# Fitting an antibody to a bacterial acyl carrier protein

The binder covered a largely helical surface of a bacterial acyl carrier protein, where hydrophobic side chains lay among acidic ones. It was an antibody Fv, made of heavy-chain (HC) and light-chain (LC) variable domains. All structures and binding outcomes below came from computation, not measurement.

Target: MEIEPKIRAYIAENLLFSDDGFTYSDEASFLQEGIVDSIGVMELVNFIEREFGLAVQDHELIPDNLDSVAQIAAYVRRKKAA

Starting design: VH: EVQLVESGGDLVKPGGSLKLSCAASGFSLRRDFMSWVRQTPDKRLEWVATIEPIYGNTYYPDSVKGRFTISRDNAKNTLYLQMSSLKSEDSAMYYCARVYYRTRGASYYWGQGTLVTVSA VL: DIVMTQSPSSLTVTAGEKVTMSCTSSQSLLVNKKGRIFLTWYQQKPGQPPKVLIYWNSKRYSGVPDRFTGSGSGTDFTLTISSVQAEDLAVYYCQNSYYNSQTFGGGTKLELK

Co-folded model of the target and the binder:
Amino acid sequence: MEIEPKIRAYIAENLLFSDDGFTYSDEASFLQEGIVDSIGVMELVNFIEREFGLAVQDHELIPDNLDSVAQIAAYVRRKKAA
Amino acid sequence: EVQLVESGGDLVKPGGSLKLSCAASGFSLRRDFMSWVRQTPDKRLEWVATIEPIYGNTYYPDSVKGRFTISRDNAKNTLYLQMSSLKSEDSAMYYCARVYYRTRGASYYWGQGTLVTVSA
Amino acid sequence: DIVMTQSPSSLTVTAGEKVTMSCTSSQSLLVNKKGRIFLTWYQQKPGQPPKVLIYWNSKRYSGVPDRFTGSGSGTDFTLTISSVQAEDLAVYYCQNSYYNSQTFGGGTKLELK
């Protein structure tokens, strides 16, 4: 599955507006590095629901699921495997 | 259907404390900005508190900073405003408002309000 | 804090007339990366909470009639009602609507006569 490339592209184009793409590691913390703020995380949640056909539950809106590209990708894989 | 129902407004003496509640249904409080806005007897609108989606950072104007605390209980889907050191200037109708996160501050859904009167 | 000043404080007009009301900020309002100005207009009818009309200065909220138009830039903003209807009797508020520094204007009361 092409999960990480889609997340990186979305962030670079829609949240960072970066000509250079997503230049951080997939493990970089959005909060600690200041890459994506809470508004951007909500945009990401909406993107994840549309792109991967998922329903993100309220109790799943936690940093362990949403604070990096890697964490989001792992979350998406877990939701799809269920 | 989206609903916001405020409660806890009362008559209190200056220096007193009061906790307002706002029961939300039809959406998750965690997903939007939530604000408290008050309307004073002269019909002026004043923003008093905001809590951001997800991370839950809070923001206040100087007039209430240190006296008011906005919080939420995600399990109960309920927003709170803890008020202390109340002054006569705090007398108002207090609304909770849902703020669509993309507009950052446009309060597109308001409750009915709860009345707070601070009087000796 | 950004001070929002509305004028006039009240208007009395005949149904069908065009109405223009002003909102002025003490300094330029913040914009997002797409140039959207964080300026919001509300309508409050007697005995009701405020309702949003216009956000991002010029975007009508869902269900708002197209007779309501928001415009302006810099520090000077205008709400226009192209043909006032009886149900438009209300107080109108503008708002600097950036989440951590929100301020409201004092309101413009619209009366029909």

Residues are numbered sequentially along each chain, not by an antibody numbering scheme. Binder residues carry HC or LC, and unprefixed residues belong to the target. Each step was built on, and compared with, the best design so far.

## Step 1

HC Arg30 to Lys with LC Gly35 to Arg was predicted to enhance binding greatly. In CDR-H1, lysine kept a hydrogen bond to the Asp58 backbone but gave up arginine's contacts with Leu61. In CDR-L1, the new arginine lay against Phe17, where glycine had made no steady contact. Added positive charge plausibly suited this acidic target, although neither replacement was tested alone. Both were carried forward.

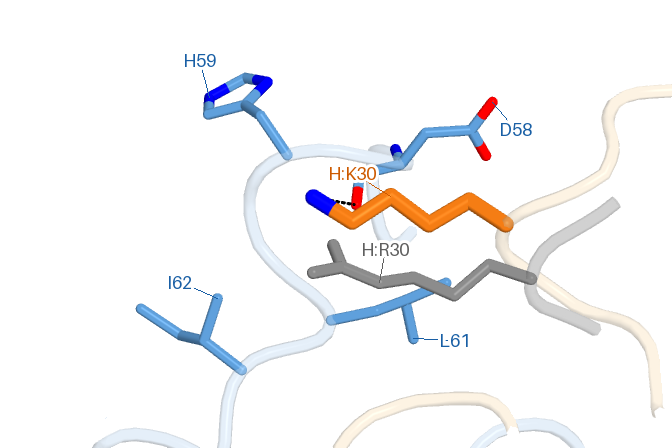
HC Arg30 to Lys near Asp58 and Leu61, with the old side chain gray, the new one orange and target residues blue. In every panel, a dashed line is a polar contact in that particular model; the description keeps to bonds found in a majority of the models.

## Step 2

HC Arg102 to Lys with LC Tyr98 to Phe was expected to weaken binding sharply. HC Arg102 had only grazed Glu43 and Asn46, and lysine made no steady contact. LC Tyr98 had hydrogen-bonded to Asp37 and packed against Asp37 and Ile39. Phenylalanine lost all of this, suggesting that the hydroxyl held the ring in place. Both were discarded.

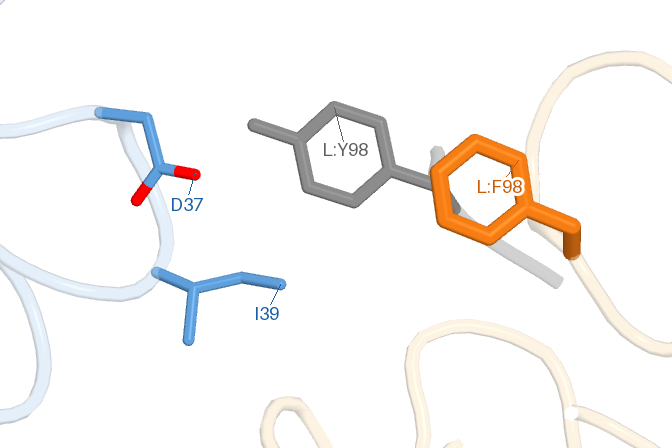
LC Tyr98 to Phe near Asp37 and Ile39.

## Step 3

Once HC Tyr101 became Val and LC Phe38 became Leu, the modelled binder held the target more loosely. Both aromatic rings had rested on Ile39. Valine kept that contact and added Met42 and Glu43, but the backbone hydrogen bond to Asn46 disappeared. Leucine, perhaps too small, no longer met the target steadily, and the salt bridge from LC Arg36 to Glu43 also broke. Neither was kept.

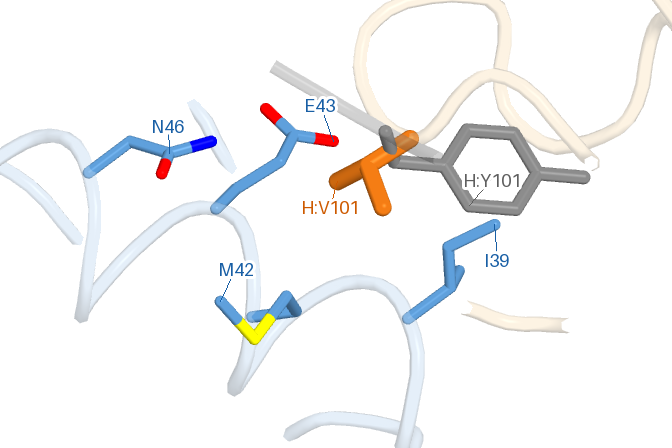
HC Tyr101 to Val near Ile39, Met42, Glu43 and Asn46.

## Step 4

With HC Ile54 to Val and LC Tyr99 to Ser, the binder appeared in the prediction to bind far less tightly. Valine stayed in the hydrophobic patch of Val41, Leu61, Ile62 and Leu66 but lost Met42 and Pro63. Serine reproduced neither tyrosine's packing on Ile39 nor its hydrogen bond to the Ser38 backbone. The binder shifted on the target, and the variant was dropped.

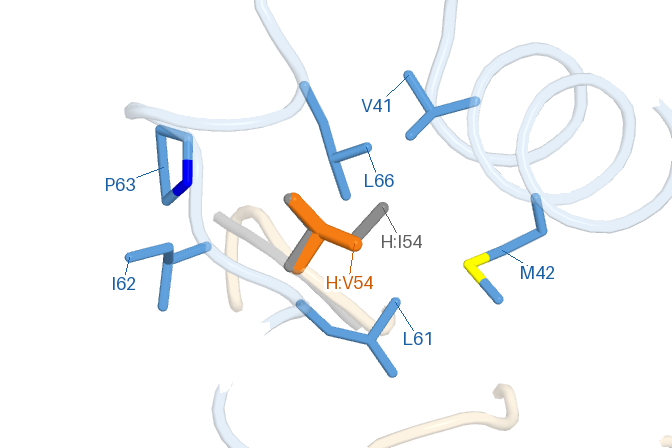
HC Ile54 to Val near Val41, Met42, Leu61, Ile62, Pro63 and Leu66.

## Step 5

For HC Ile54 to Val with HC Thr103 to Gly, predicted binding was higher. This time valine retained all of isoleucine's partners except Met42. Glycine removed a CDR-H3 side chain that had only brushed Tyr10, Glu43 and Arg50, and LC Tyr99 gained packing on Asp37 and Ser38. Credit could not be divided, but valine was evidently tolerated, which pointed to LC Tyr99 to Ser as the likely fault in step 4. This became the best design so far.

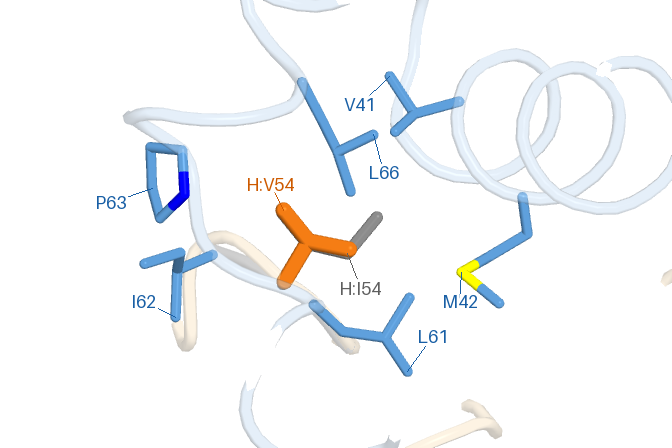
HC Ile54 to Val among Val41, Met42, Leu61, Ile62, Pro63 and Leu66.

## Step 6

For HC Arg31 to Lys with HC Glu52 to Asp, the prediction was reduced binding. Arginine had formed salt bridges with Glu49 and Asp58 and a hydrogen bond to the Val56 backbone, whereas lysine merely touched Leu61. A guanidinium group can engage more partners at once than an amine, which probably mattered here. The shorter aspartate preserved glutamate's hydrogen bond to Ser38. The pair was set aside.

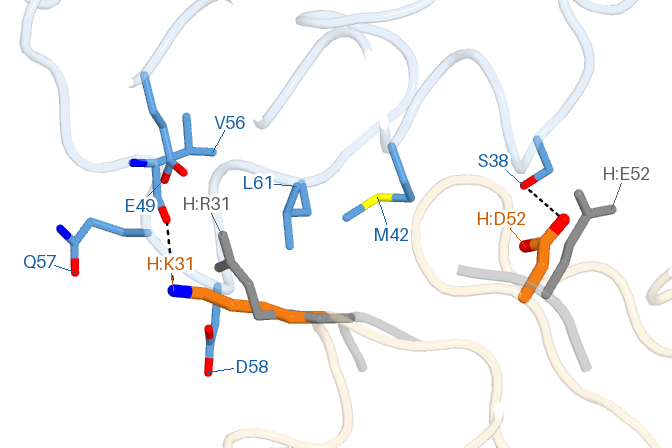
HC Arg31 to Lys and HC Glu52 to Asp near Ser38, Glu49, Val56 and Asp58.

## Step 7

HC Arg31 to Lys with LC Lys34 to His was expected to weaken binding. HC Lys31 packed on Met42 and Leu61 but again lacked arginine's polar network. LC His34 traded a salt bridge to Asp37 for a hydrogen bond and packing on Asp37 and Ile39. Since histidine is mostly uncharged, both replacements may have cost electrostatic attraction. Neither was retained.

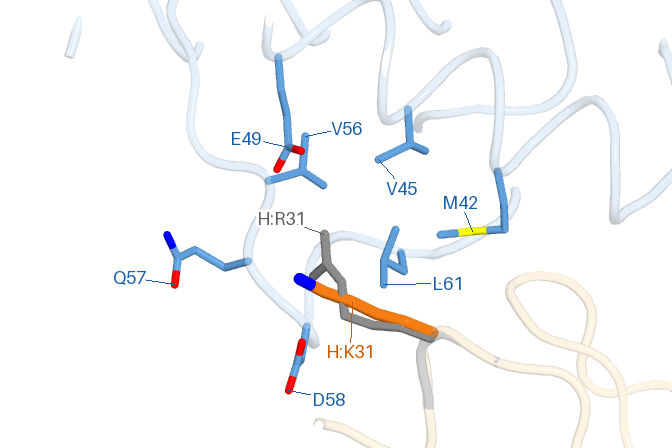
HC Arg31 to Lys near Glu49, Val56, Asp58 and Leu61.

## Step 8

Once HC Arg31 became Lys and LC Tyr99 became Pro, the binder was predicted to hold the target much more loosely. Lysine again kept only Leu61. Proline still touched Ile39 but lost the packing on Asp37 and Ser38 and the hydrogen bond to the Ser38 backbone. The decline exceeded those in steps 6 and 7, implicating the proline. The variant was discarded.

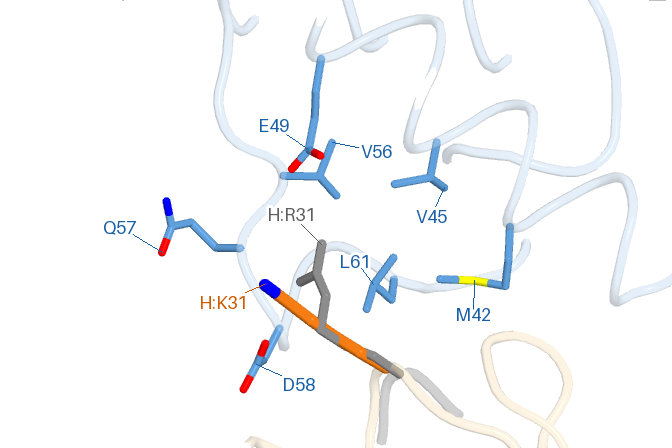
HC Arg31 to Lys beside Glu49, Val56, Asp58 and Leu61.

## Step 9

With HC Glu52 to Met and HC Val54 to Glu, modelled binding appeared far weaker. No reliable arrangement of the complex emerged, so the new contacts were unknown. Methionine could not be expected to replace the hydrogen bond to Ser38, and glutamate brought a charge to a position that had faced hydrophobic side chains. Either could have been responsible, and both were dropped.

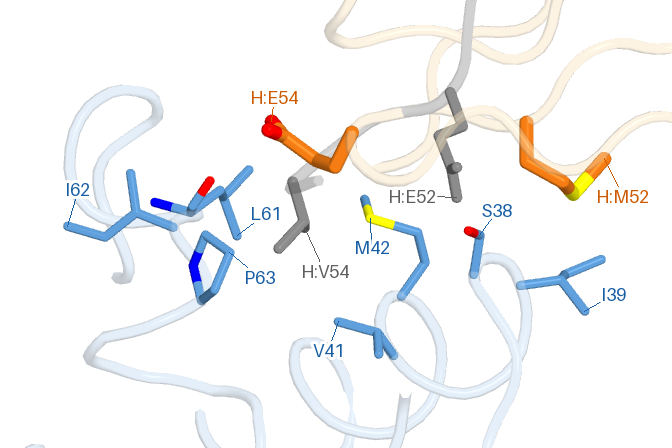
HC Val54 to Glu and HC Glu52 to Met near Ser38, Val41, Leu61 and Ile62.

## Step 10

For LC Lys34 to His with LC Tyr99 to Pro, computed binding was much lower. Histidine again substituted a hydrogen bond for the Asp37 salt bridge, and proline retained only Ile39. LC Lys33 formed a new bridge to Asp37 without rescuing the design. Histidine had accompanied a milder decline in step 7, so losing the tyrosine seemed the greater cost. Neither was kept.

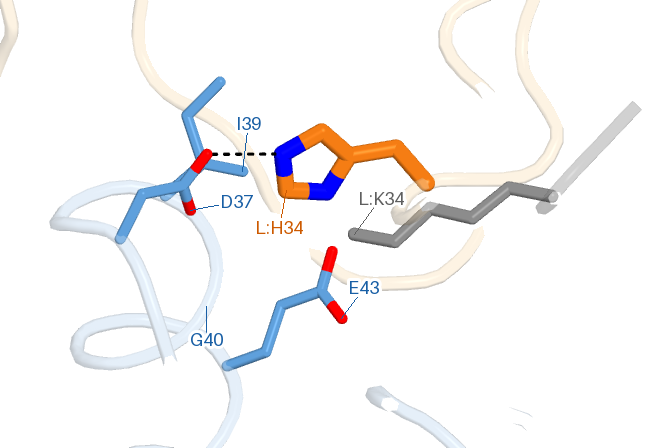
LC Lys34 to His near Asp37 and Ile39, with the old binder laid onto the new pose.

## Step 11

The prediction for HC Phe33 to Lys with HC Tyr101 to Arg was greatly reduced binding. Both rings had packed against Ile39, and HC Phe33 also against Ser38. The variant could not be placed on the target with confidence. Charged side chains were presumably poor covers for an isoleucine, even on an acidic protein. The pair was rejected.

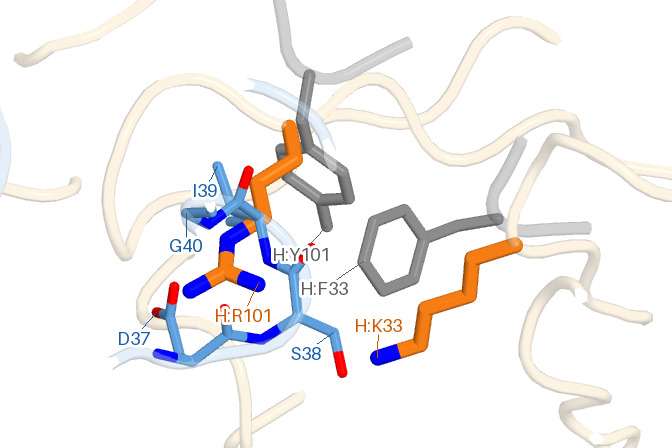
HC Tyr101 to Arg and HC Phe33 to Lys near Ser38 and Ile39, with the variant laid onto the earlier design's pose.

## Step 12

HC Lys30 to Met with LC Tyr99 to Asn was expected to weaken binding markedly. Methionine still touched Asp58 but lost the hydrogen bond to its backbone and the contact with Leu61. Asparagine made no steady contact, and the bonds from LC Lys34 and LC Tyr98 to Asp37 vanished, suggesting that LC Tyr99 had supported its neighbors. Both were discarded.

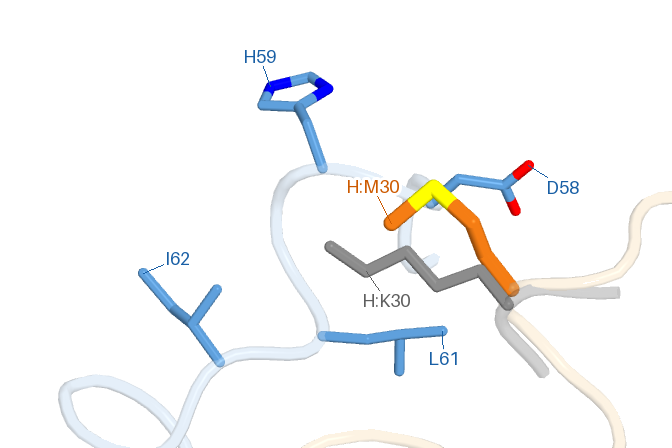
HC Lys30 to Met near Asp58 and Leu61.

## Step 13

Once HC Phe33 became His and HC Tyr55 became Trp, the modelled binder gripped the target more loosely. Histidine kept phenylalanine's packing and added a hydrogen bond to Ser38. Tryptophan spread onto Phe30, Asp37 and Ser38 and bonded to the Val36 backbone, but lacked tyrosine's hydrogen bond to Asp67. Its bulk may have disturbed nearby residues, since LC Lys34 lost Asp37 and LC Phe38 lost Ile39. The variant was set aside despite its new contacts.

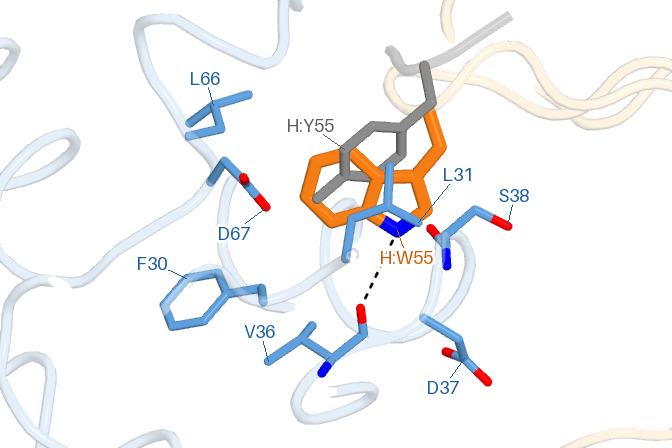
HC Tyr55 to Trp near Phe30, Leu31, Val36 and Asp67.

## Step 14

With HC Arg31 to Leu and HC Glu52 to His, the binder appeared in the prediction to bind much less tightly. The complex was too uncertain for contacts to be assigned. Leucine had no means of forming arginine's salt bridges to Glu49 and Asp58, and histidine may have fitted poorly against Ser38. Neither was retained.

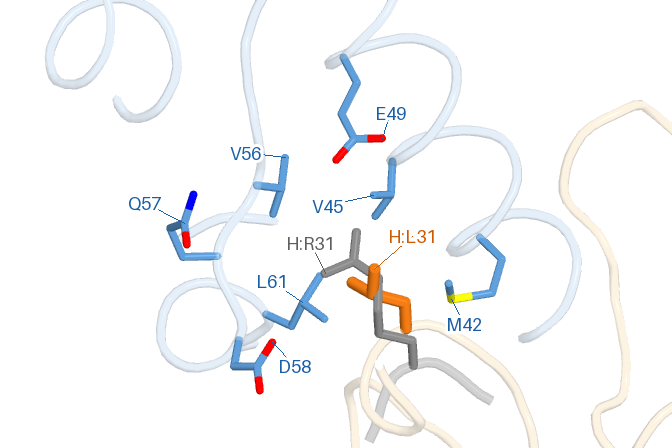
HC Arg31 to Leu near Glu49, Val56 and Asp58.

## Step 15

For HC Tyr55 to Phe with HC Asn57 to Ser, predicted binding was far lower. Phenylalanine kept the packing on Leu31, Val41, Pro63 and Asp67 but lost the hydrogen bond to Asp67. HC position 57 made no steady contact before or after. The missing hydroxyl was the likeliest cause, although the modest contact changes did not fully explain so large a decline. Both were dropped.

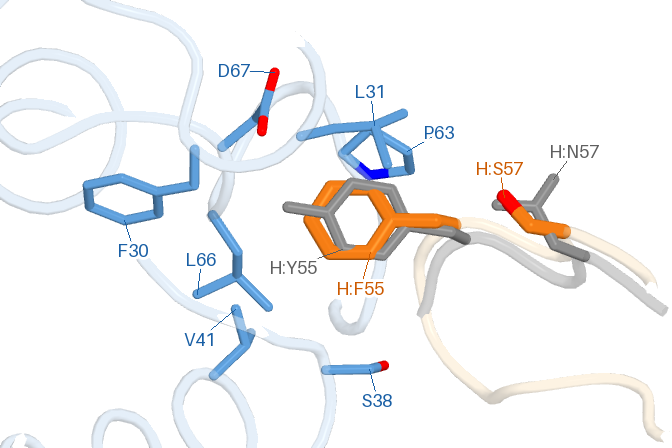
HC Tyr55 to Phe and HC Asn57 to Ser near Leu31, Val41, Pro63 and Asp67.

## Step 16

LC Arg36 to Pro with LC Tyr99 to Asn was predicted to reduce binding greatly. Proline removed the salt bridge to Glu43 and may also have strained CDR-L1. Asparagine touched only Ile39, and, as in step 12, LC Lys34 and LC Tyr98 lost their bonds to Asp37. A new bridge from HC Arg104 to Asp37 did not compensate, and the pair was discarded.

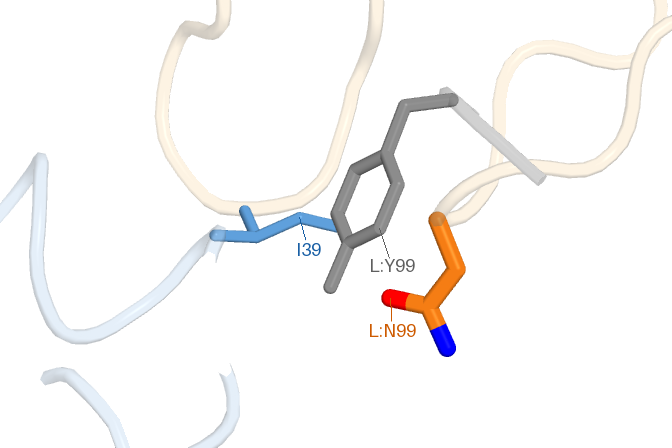
LC Tyr99 to Asn near Ile39, with the old binder laid onto the new pose.

## Step 17

HC Ser28 to Leu with HC Glu52 to Asn was expected to weaken binding severely. The original residues had hydrogen-bonded to Asp58 and Ser38, respectively. Leucine's side chain could make no such bond, and neutral asparagine may have been a poorer partner for Ser38. No dependable model of the complex was available to check either idea. Neither was kept.

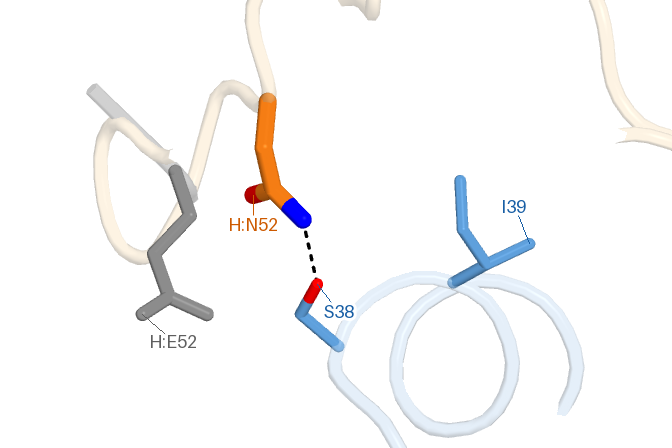
HC Glu52 to Asn near Ser38 and Ile39.

## What the target asked of a binder

The best design overall came from step 5 and was predicted to bind far better than the start, with a confidently modelled interface. It carried HC Arg30 to Lys, HC Ile54 to Val, HC Thr103 to Gly and LC Gly35 to Arg.

Final design: VH: EVQLVESGGDLVKPGGSLKLSCAASGFSLKRDFMSWVRQTPDKRLEWVATIEPVYGNTYYPDSVKGRFTISRDNAKNTLYLQMSSLKSEDSAMYYCARVYYRGRGASYYWGQGTLVTVSA VL: DIVMTQSPSSLTVTAGEKVTMSCTSSQSLLVNKKRRIFLTWYQQKPGQPPKVLIYWNSKRYSGVPDRFTGSGSGTDFTLTISSVQAEDLAVYYCQNSYYNSQTFGGGTKLELK

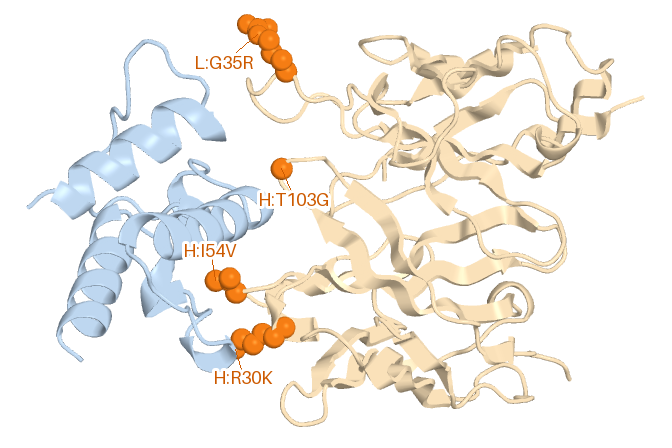
The final complex, with the target pale blue, the binder pale orange and side chains that differ from the start shown as orange spheres.

Because replacements came in pairs, the preferences at single positions remained inferences. Around Asp37, Ser38 and Ile39, the predictions favored aromatic rings: HC Phe33, HC Tyr101, LC Phe38 and the hydrogen-bonding LC Tyr98 and LC Tyr99. Every variant lacking LC Tyr99 fared far worse. They also favored a compact hydrophobic residue at HC position 54 for the patch around Val41 and Leu61, flanked by HC Tyr55 with its bond to Asp67.

At the acidic sites, the predictions favored HC Arg31 for Glu49 and Asp58, LC Lys34 for Asp37 and LC Arg36 for Glu43. HC Ser28 and HC Lys30 added hydrogen bonds at Asp58, and HC Glu52 supplied one to Ser38. The changes to avoid were removing bonded tyrosine hydroxyls, shrinking the rings around Ile39, placing charges against hydrophobic surfaces and giving up salt bridges, even for another basic residue or extra packing.